The surface this nanobody covers on the bacterial N-glycosidase YbiA is largely helical, with a strand and loops alongside. It combines an aromatic and aliphatic patch with many acidic side chains and a few basic ones.

Target: MSNTISYFKGNYRWLSNFERCQIYYNGVMYQCVESAYQAQKTVNEKVRWIFSNLDGREAKALGQEIHVRNDWEEVKLDVMHDLIWIKFNIPRFKQLLLATGDMEIIEGNYWGDTFWGVYRGTGENHLGKIIMDIREEIVEETKVKEDA

Starting nanobody: QVQLQESGGGLVQAGGSLRLSCAASGRTRFIRITGWFRQAPGKEREFVAAITNRVSDSKYVDSVKGRFTISRDNSKNTVYLEMNSLKPEDTAVYYCGADNNVNVPIGEPESYDYWGQGTQVTVSS

Predicted complex (target, then binder):
């Protein structure tokens, strides 16, 4: 068996930001991580609320058309980190993530994303790194509760 | 475990200012939200302001908007509440609360797992 998850497909589809799960963030309930993420590109609450009705594909498309907040490039990693934390504290997803043990997690892709993932062996894999960091945080949180 | 310590309370004349601090210690890397609440004698603990630790988004109860500012020092595990134009009705014990999740109703005390001991703010006429 591989020590590396290389694509969020098949048995690992649950790692995808497009996987449906309830994400409550900043007062709005979203259908998946991607919808919540795209909504945070604006500070306008009415526009954010529109994203609550969108699946990940629709949200990504709308996110390319809205006016993006001036500090987006400064906050987008932190936004993603908060959203991934929310997702993997949902019991089903937490259990799946913990079952990966210490496997390397890489968001491989075919569309050329080298910031969030890896394309043709190249990329920063920020999404995979966030997921692995949160896996570690969950393990550490569990140890704190057991020691108390 | 996370420990929270408020400081900066005291007695001040109406129209004055105070700056409260909420210093966190212990396993602080897991904190994702910090809130300020206040409780006057005989009343329930009420929401004042909250800030998210990673993104630094802030929210306020309407009665303090424009007068109070919540902020976070990225390097010190400390959240501040700058209180200006203080009124007698702001008199209360001020508590900071913290939680590991941002997906909670931020105005509800039950959303916060960790609490400080409180600091008294008294605003005289």

All structures and shifts in binding here come from computation, not experiment. Numbering runs sequentially along each chain, without an antibody scheme. Every edit is to the binder, and each candidate is built on and compared with the running best, initially the starting nanobody.

## Candidate 1

What happens with Asn100→Asp and Val102→Thr in CDR3?

Prediction: The modelled interaction gets much weaker, with no reliable pose. Asn100 had hydrogen-bonded to target Trp85 and Glu141, while Val102 rested against target Tyr25 and Ile86. A carboxylate near glutamate and a hydroxyl in a greasy patch could both cost something.

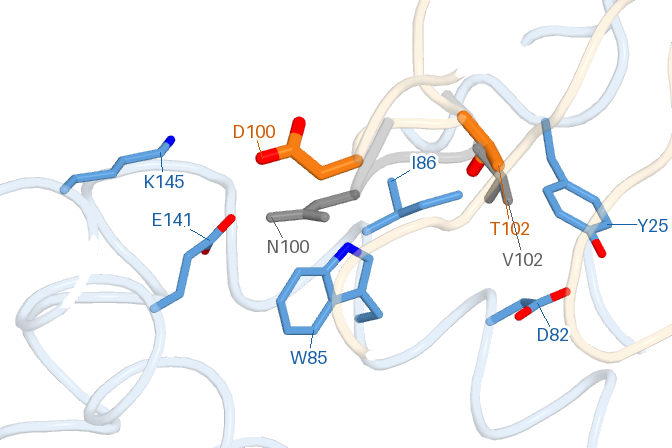
Val102→Thr and Asn100→Asp near target Tyr25, Trp85, Ile86 and Glu141, with old side chains gray, new ones orange and target residues blue. The close-ups each come from a single predicted structure, whose polar contacts are dashed; only those that persist from model to model count as bonds in the text.

## Candidate 2

How about Phe30→Leu, Arg54→Leu, Lys59→Gly and Asn103→Ser?

Prediction: This is expected to be a far weaker binder, and its placement is uncertain. The edits remove the charges that paired Arg54 with target Asp78 and Lys59 with target Glu45, a plausible cause, though no edit can be singled out.

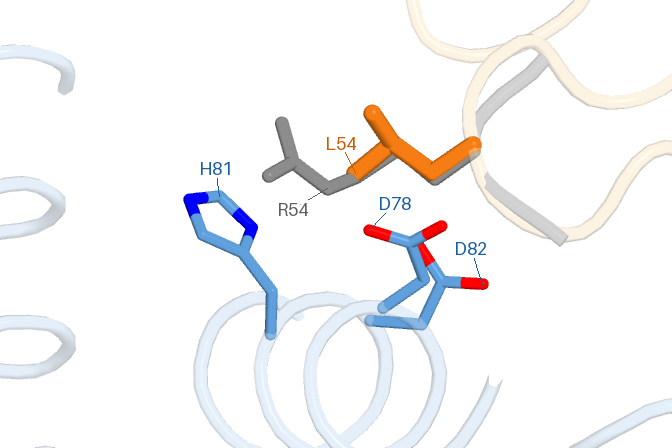
Arg54→Leu beside target Asp78, His81 and Asp82.

## Candidate 3

What does Asn103→Gly do alone?

Prediction: It greatly stabilizes the modelled complex and becomes the running best. Asn103 lay against target Tyr24 and Ile86, which glycine only grazes. Binder Pro105 now meets Tyr24, while binder Asn101 loses a hydrogen bond to target Trp85. Glycine's small size and backbone freedom may let CDR3 settle more comfortably.

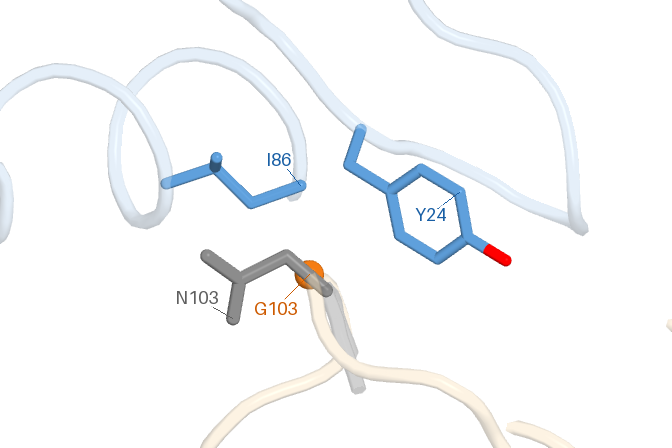
Asn103→Gly beside target Tyr24 and Ile86.

## Candidate 4

What follows from Phe30→Asn and Arg32→Gln in CDR1?

Prediction: The pair is predicted to be very harmful, leaving no dependable pose. Phe30 had contacted target Glu137 and Glu140, and Arg32 lay on target Trp85 while pairing with Glu137. Shorter, neutral amides offer less surface and cannot keep that salt bridge.

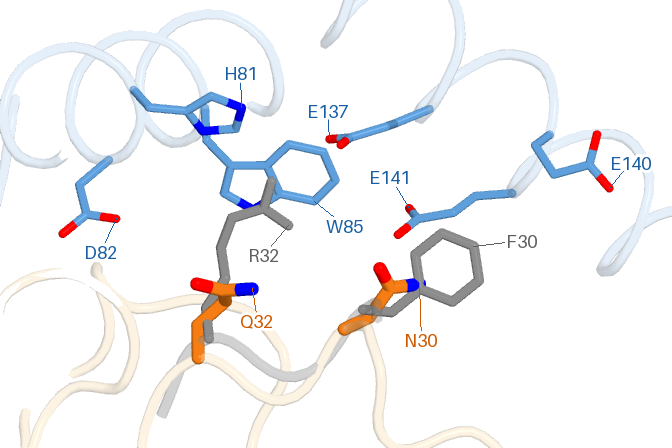
Arg32→Gln and Phe30→Asn near target Trp85, Glu137 and Glu140.

## Candidate 5

Does Pro105→Gln change anything?

Prediction: The modelled interaction gets weaker. Both residues sit against target Tyr24, so the contacts do not explain it. Proline's ring may help hold CDR3 in shape.

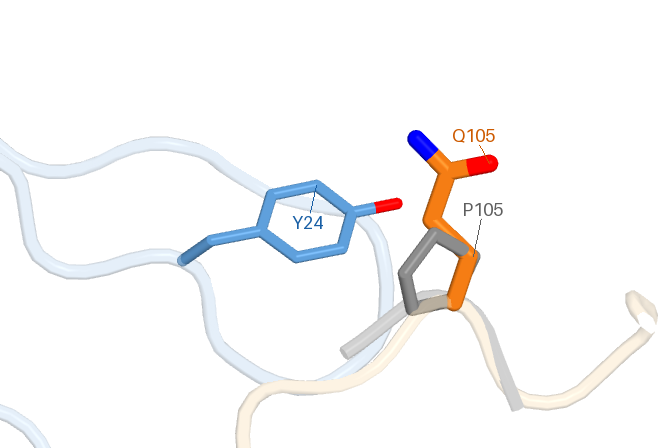
Pro105→Gln beside target Tyr24.

## Candidate 6

What about Phe30→Ser in CDR1 with Asp57→Glu in CDR2?

Prediction: A stronger binder is expected, and both edits join the running best. Glu57 keeps the hydrogen bond to target Asn26 and switches its salt bridge from target Arg69 to Arg48. Ser30 only brushes target Glu137, and binder Arg27 loses its bridge to target Glu140. Glutamate's reach may help, as may removing a greasy ring from an acidic surface.

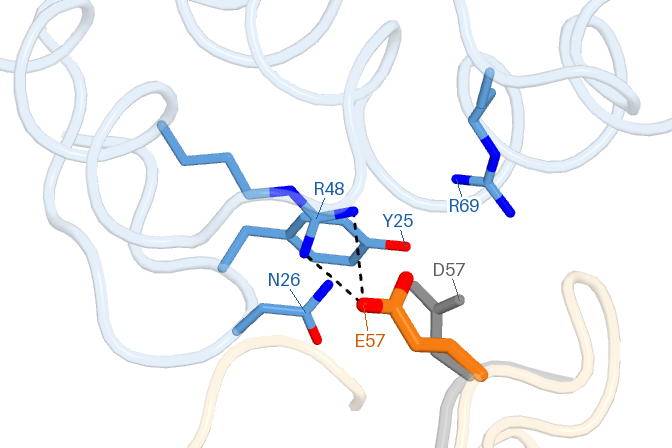
Asp57→Glu among target Asn26, Arg48 and Arg69.

## Candidate 7

How does Asn100→Thr fare?

Prediction: It is predicted to destabilize the complex severely. Threonine keeps the backbone hydrogen bond to target Trp85 but loses the bond to target Glu141, perhaps for lack of reach. Binder Arg54 also loses a hydrogen bond to target His81.

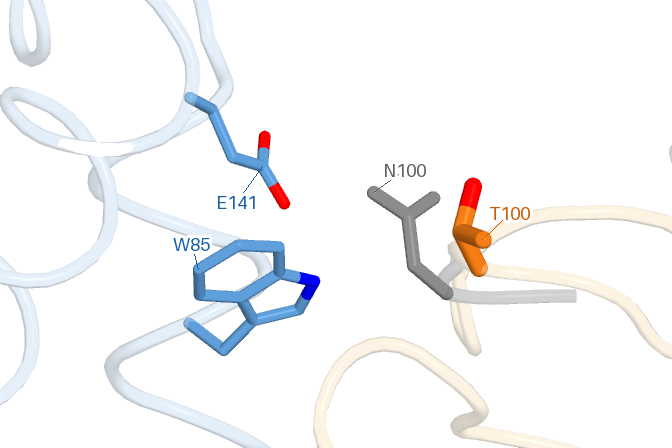
Asn100→Thr beside target Trp85 and Glu141.

## Candidate 8

What comes of Thr52→Leu, Asn100→Thr, Val102→Leu and Ile106→Gln together?

Prediction: The modelled interaction gets stronger, and all four enter the running best. Two positions without steady contacts now engage: Leu52 rests on target Tyr25 and Asn26, and Gln106 hydrogen-bonds to Asn26. Leu102 adds target Trp85 to valine's contacts with Tyr25, Asp82 and Ile86, while Thr100 hardly reaches Trp85.

Binder Arg27, Arg54 and Glu57 gain salt bridges to target Glu141, Asp82 and Arg69, respectively. Binder Lys59 loses its bridge to target Glu45 but escapes the like charge of target Arg48. Fuller packing may offset Thr100, or the new surroundings may change its cost.

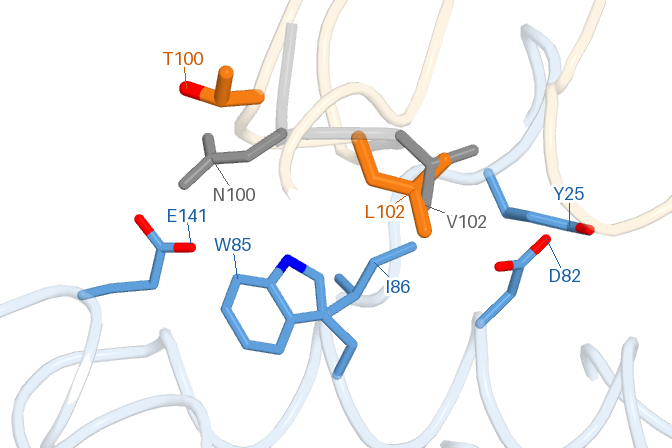
Val102→Leu and Asn100→Thr near target Tyr25, Trp85, Ile86 and Glu141.

## Candidate 9

Where do Arg32→Tyr, Glu57→Tyr, Thr100→Trp and Pro105→Phe lead?

Prediction: A much weaker binder is expected, with no trustworthy pose. Tyrosine cannot replace Glu57's salt bridges to target Arg48 and Arg69, and the other rings may crowd target Trp85 and Tyr24.

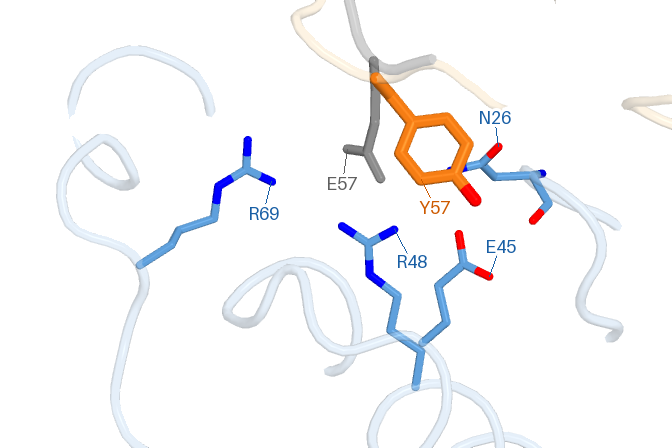
Glu57→Tyr near target Asn26, Arg48 and Arg69, with the candidate laid onto the earlier design's pose.

## Candidate 10

What does Leu102→Lys bring?

Prediction: The modelled interaction weakens sharply. Leucine nestled among target Tyr25, Asp82, Trp85 and Ile86, whereas lysine merely skims Ile86 and Asn89. Burying a charge there is probably costly, even with aspartate nearby. Binder Lys59 regains its bridge to target Glu45, but the bridges to target Glu141 and Asp82 disappear.

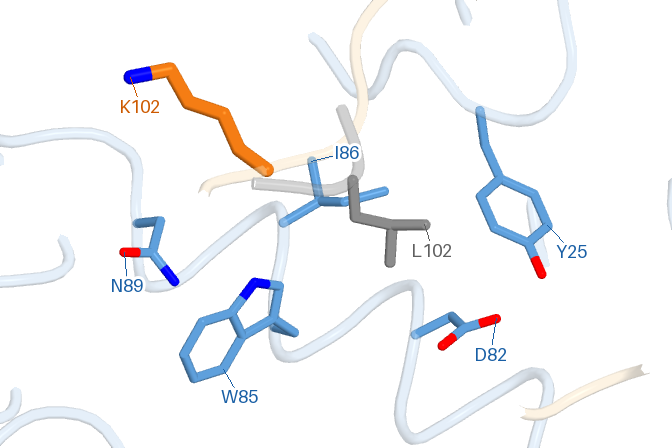
Leu102→Lys near target Tyr25, Trp85, Ile86 and Asn89.

## Candidate 11

And Arg54→Lys with Leu102→Tyr?

Prediction: These are predicted to destabilize the complex greatly. Tyr102 keeps leucine's neighbours and adds a hydrogen bond to target Asp82, but Lys54 loses the salt bridges to target Asp78 and Asp82. Binder Asn101 also loses its backbone bond to target Trp85. Arginine's broad tip may span the two acids better, though tyrosine's bulk could share the blame.

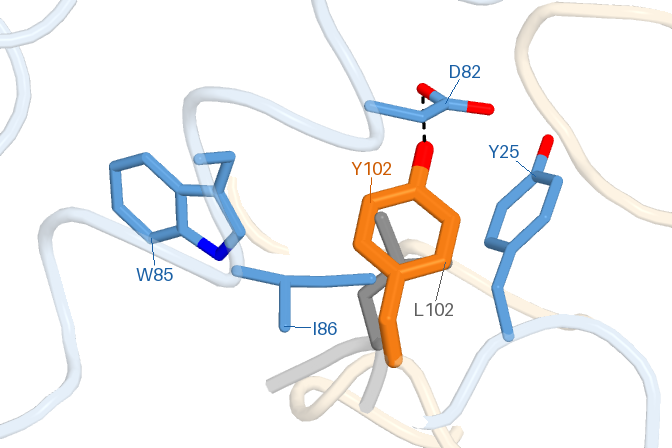
Leu102→Tyr among target Tyr25, Asp82, Trp85 and Ile86.

## Candidate 12

What is the effect of Ser30→Asn and Leu102→Ser?

Prediction: Computed binding falls steeply. Ser102 retains only target Ile86, and the bridges to target Glu141 and Asp82 vanish again. New contacts, including Asn30's hydrogen bond to Glu141 and binder Arg29's bridge to target Glu137, apparently cannot repay the lost packing.

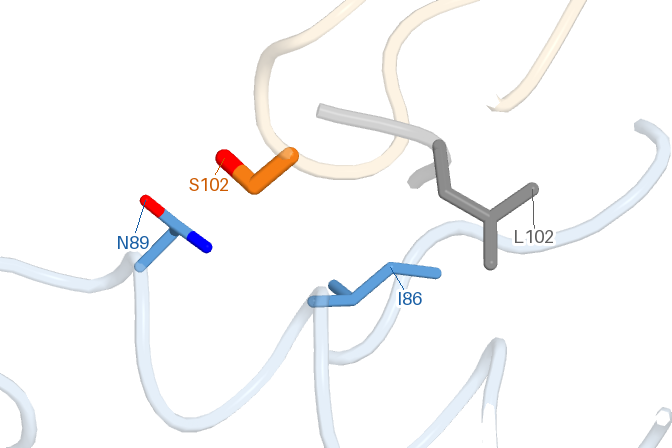
Leu102→Ser near target Ile86 and Asn89, with the old binder laid onto the new pose.

## Candidate 13

How do Arg27→Ile, Arg32→Pro, Leu52→Tyr and Val55→Pro play out?

Prediction: The set is predicted to be highly harmful, and no convincing pose emerges. Isoleucine cannot keep Arg27's bridge to target Glu141. The prolines may distort loops where Arg32 met target Trp85 and Val55 met target Asp78 and Val79, and Tyr52 may be too large.

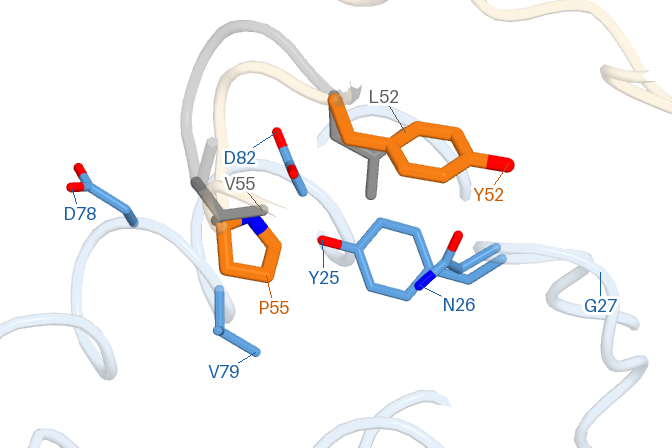
Val55→Pro and Leu52→Tyr near target Tyr25, Asn26, Asp78 and Val79, with the candidate laid onto the earlier design's pose.

## Candidate 14

What of Arg27→Tyr, Ser30→Asn, Lys59→Tyr and Gln106→His?

Prediction: This is expected to bind far more weakly. Arg27's salt bridge to target Glu141 gives way to hydrogen bonds from Tyr27 to target Glu140 and from Asn30 to Glu141. Tyr59 still bonds to target Asn26, but binder positions 57 and 106 lose their hydrogen bonds to it, and Leu52 loses contact with it. Both the lost charge and the thinned network could matter.

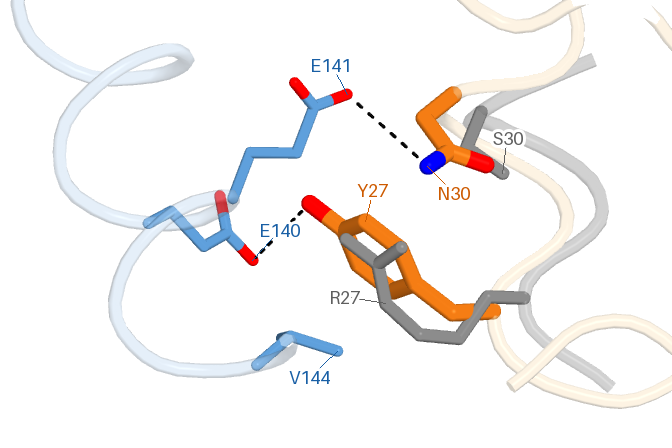
Arg27→Tyr and Ser30→Asn near target Glu140, Glu141 and Val144.

## Candidate 15

What happens with Val55→Thr in CDR2?

Prediction: The edit is predicted to be harmless but brings no clear gain, so valine stays. Similarly shaped threonine keeps the contacts with target Asp78 and Val79, suggesting that shape matters here, although binder Leu52 slips off target Asn26.

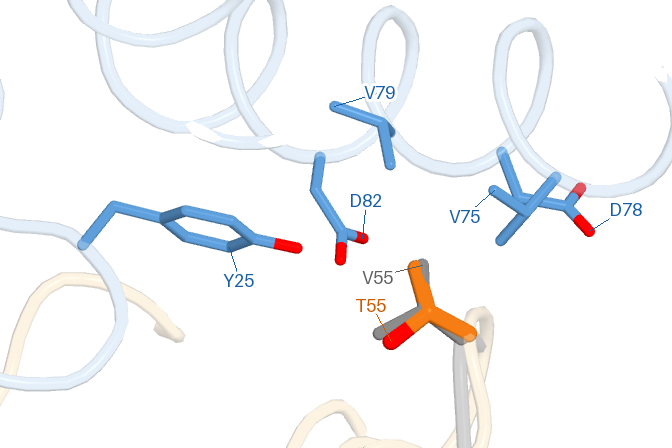
Val55→Thr near target Asp78 and Val79.

## The resulting design

Candidate 8 is the overall best and is expected to be a much stronger binder than the start. It carries Phe30→Ser, Thr52→Leu, Asp57→Glu, Asn100→Thr, Val102→Leu, Asn103→Gly and Ile106→Gln.

Final sequence: QVQLQESGGGLVQAGGSLRLSCAASGRTRSIRITGWFRQAPGKEREFVAAILNRVSESKYVDSVKGRFTISRDNSKNTVYLEMNSLKPEDTAVYYCGADTNLGVPQGEPESYDYWGQGTQVTVSS

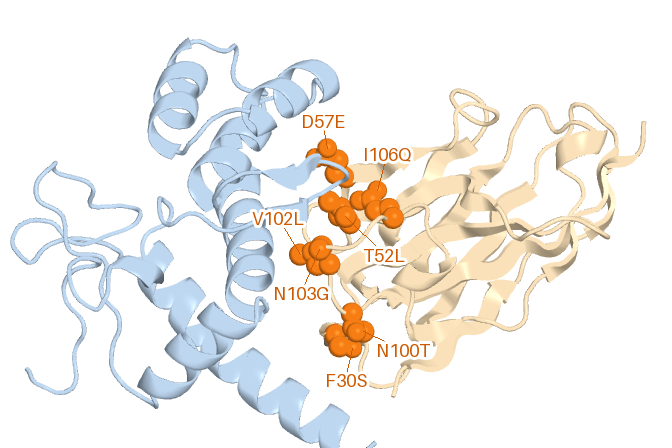
The final complex, with the target pale blue, the binder pale orange and side chains that differ from the start as orange spheres.

The predictions favor a medium-sized hydrophobic side chain, leucine, at binder position 102 against target Tyr25, Trp85 and Ile86, with glycine at 103 and proline at 105 by target Tyr24. Single edits support these choices, and show that position 55 accepts valine or threonine.

Less certainly, because the edits came in groups, they favor binder Arg54 facing target Asp78 and Asp82, Arg27 facing target Glu141, Arg32 on target Trp85, and Glu57 between target Arg48 and Arg69. Binder Leu52, Lys59 and Gln106 supply packing and hydrogen bonds around target Asn26.

They disfavor lysine or small polar residues at 102, threonine at 100 as a lone edit, and combinations that strip paired charges or introduce several aromatic rings or prolines into the contacting loops.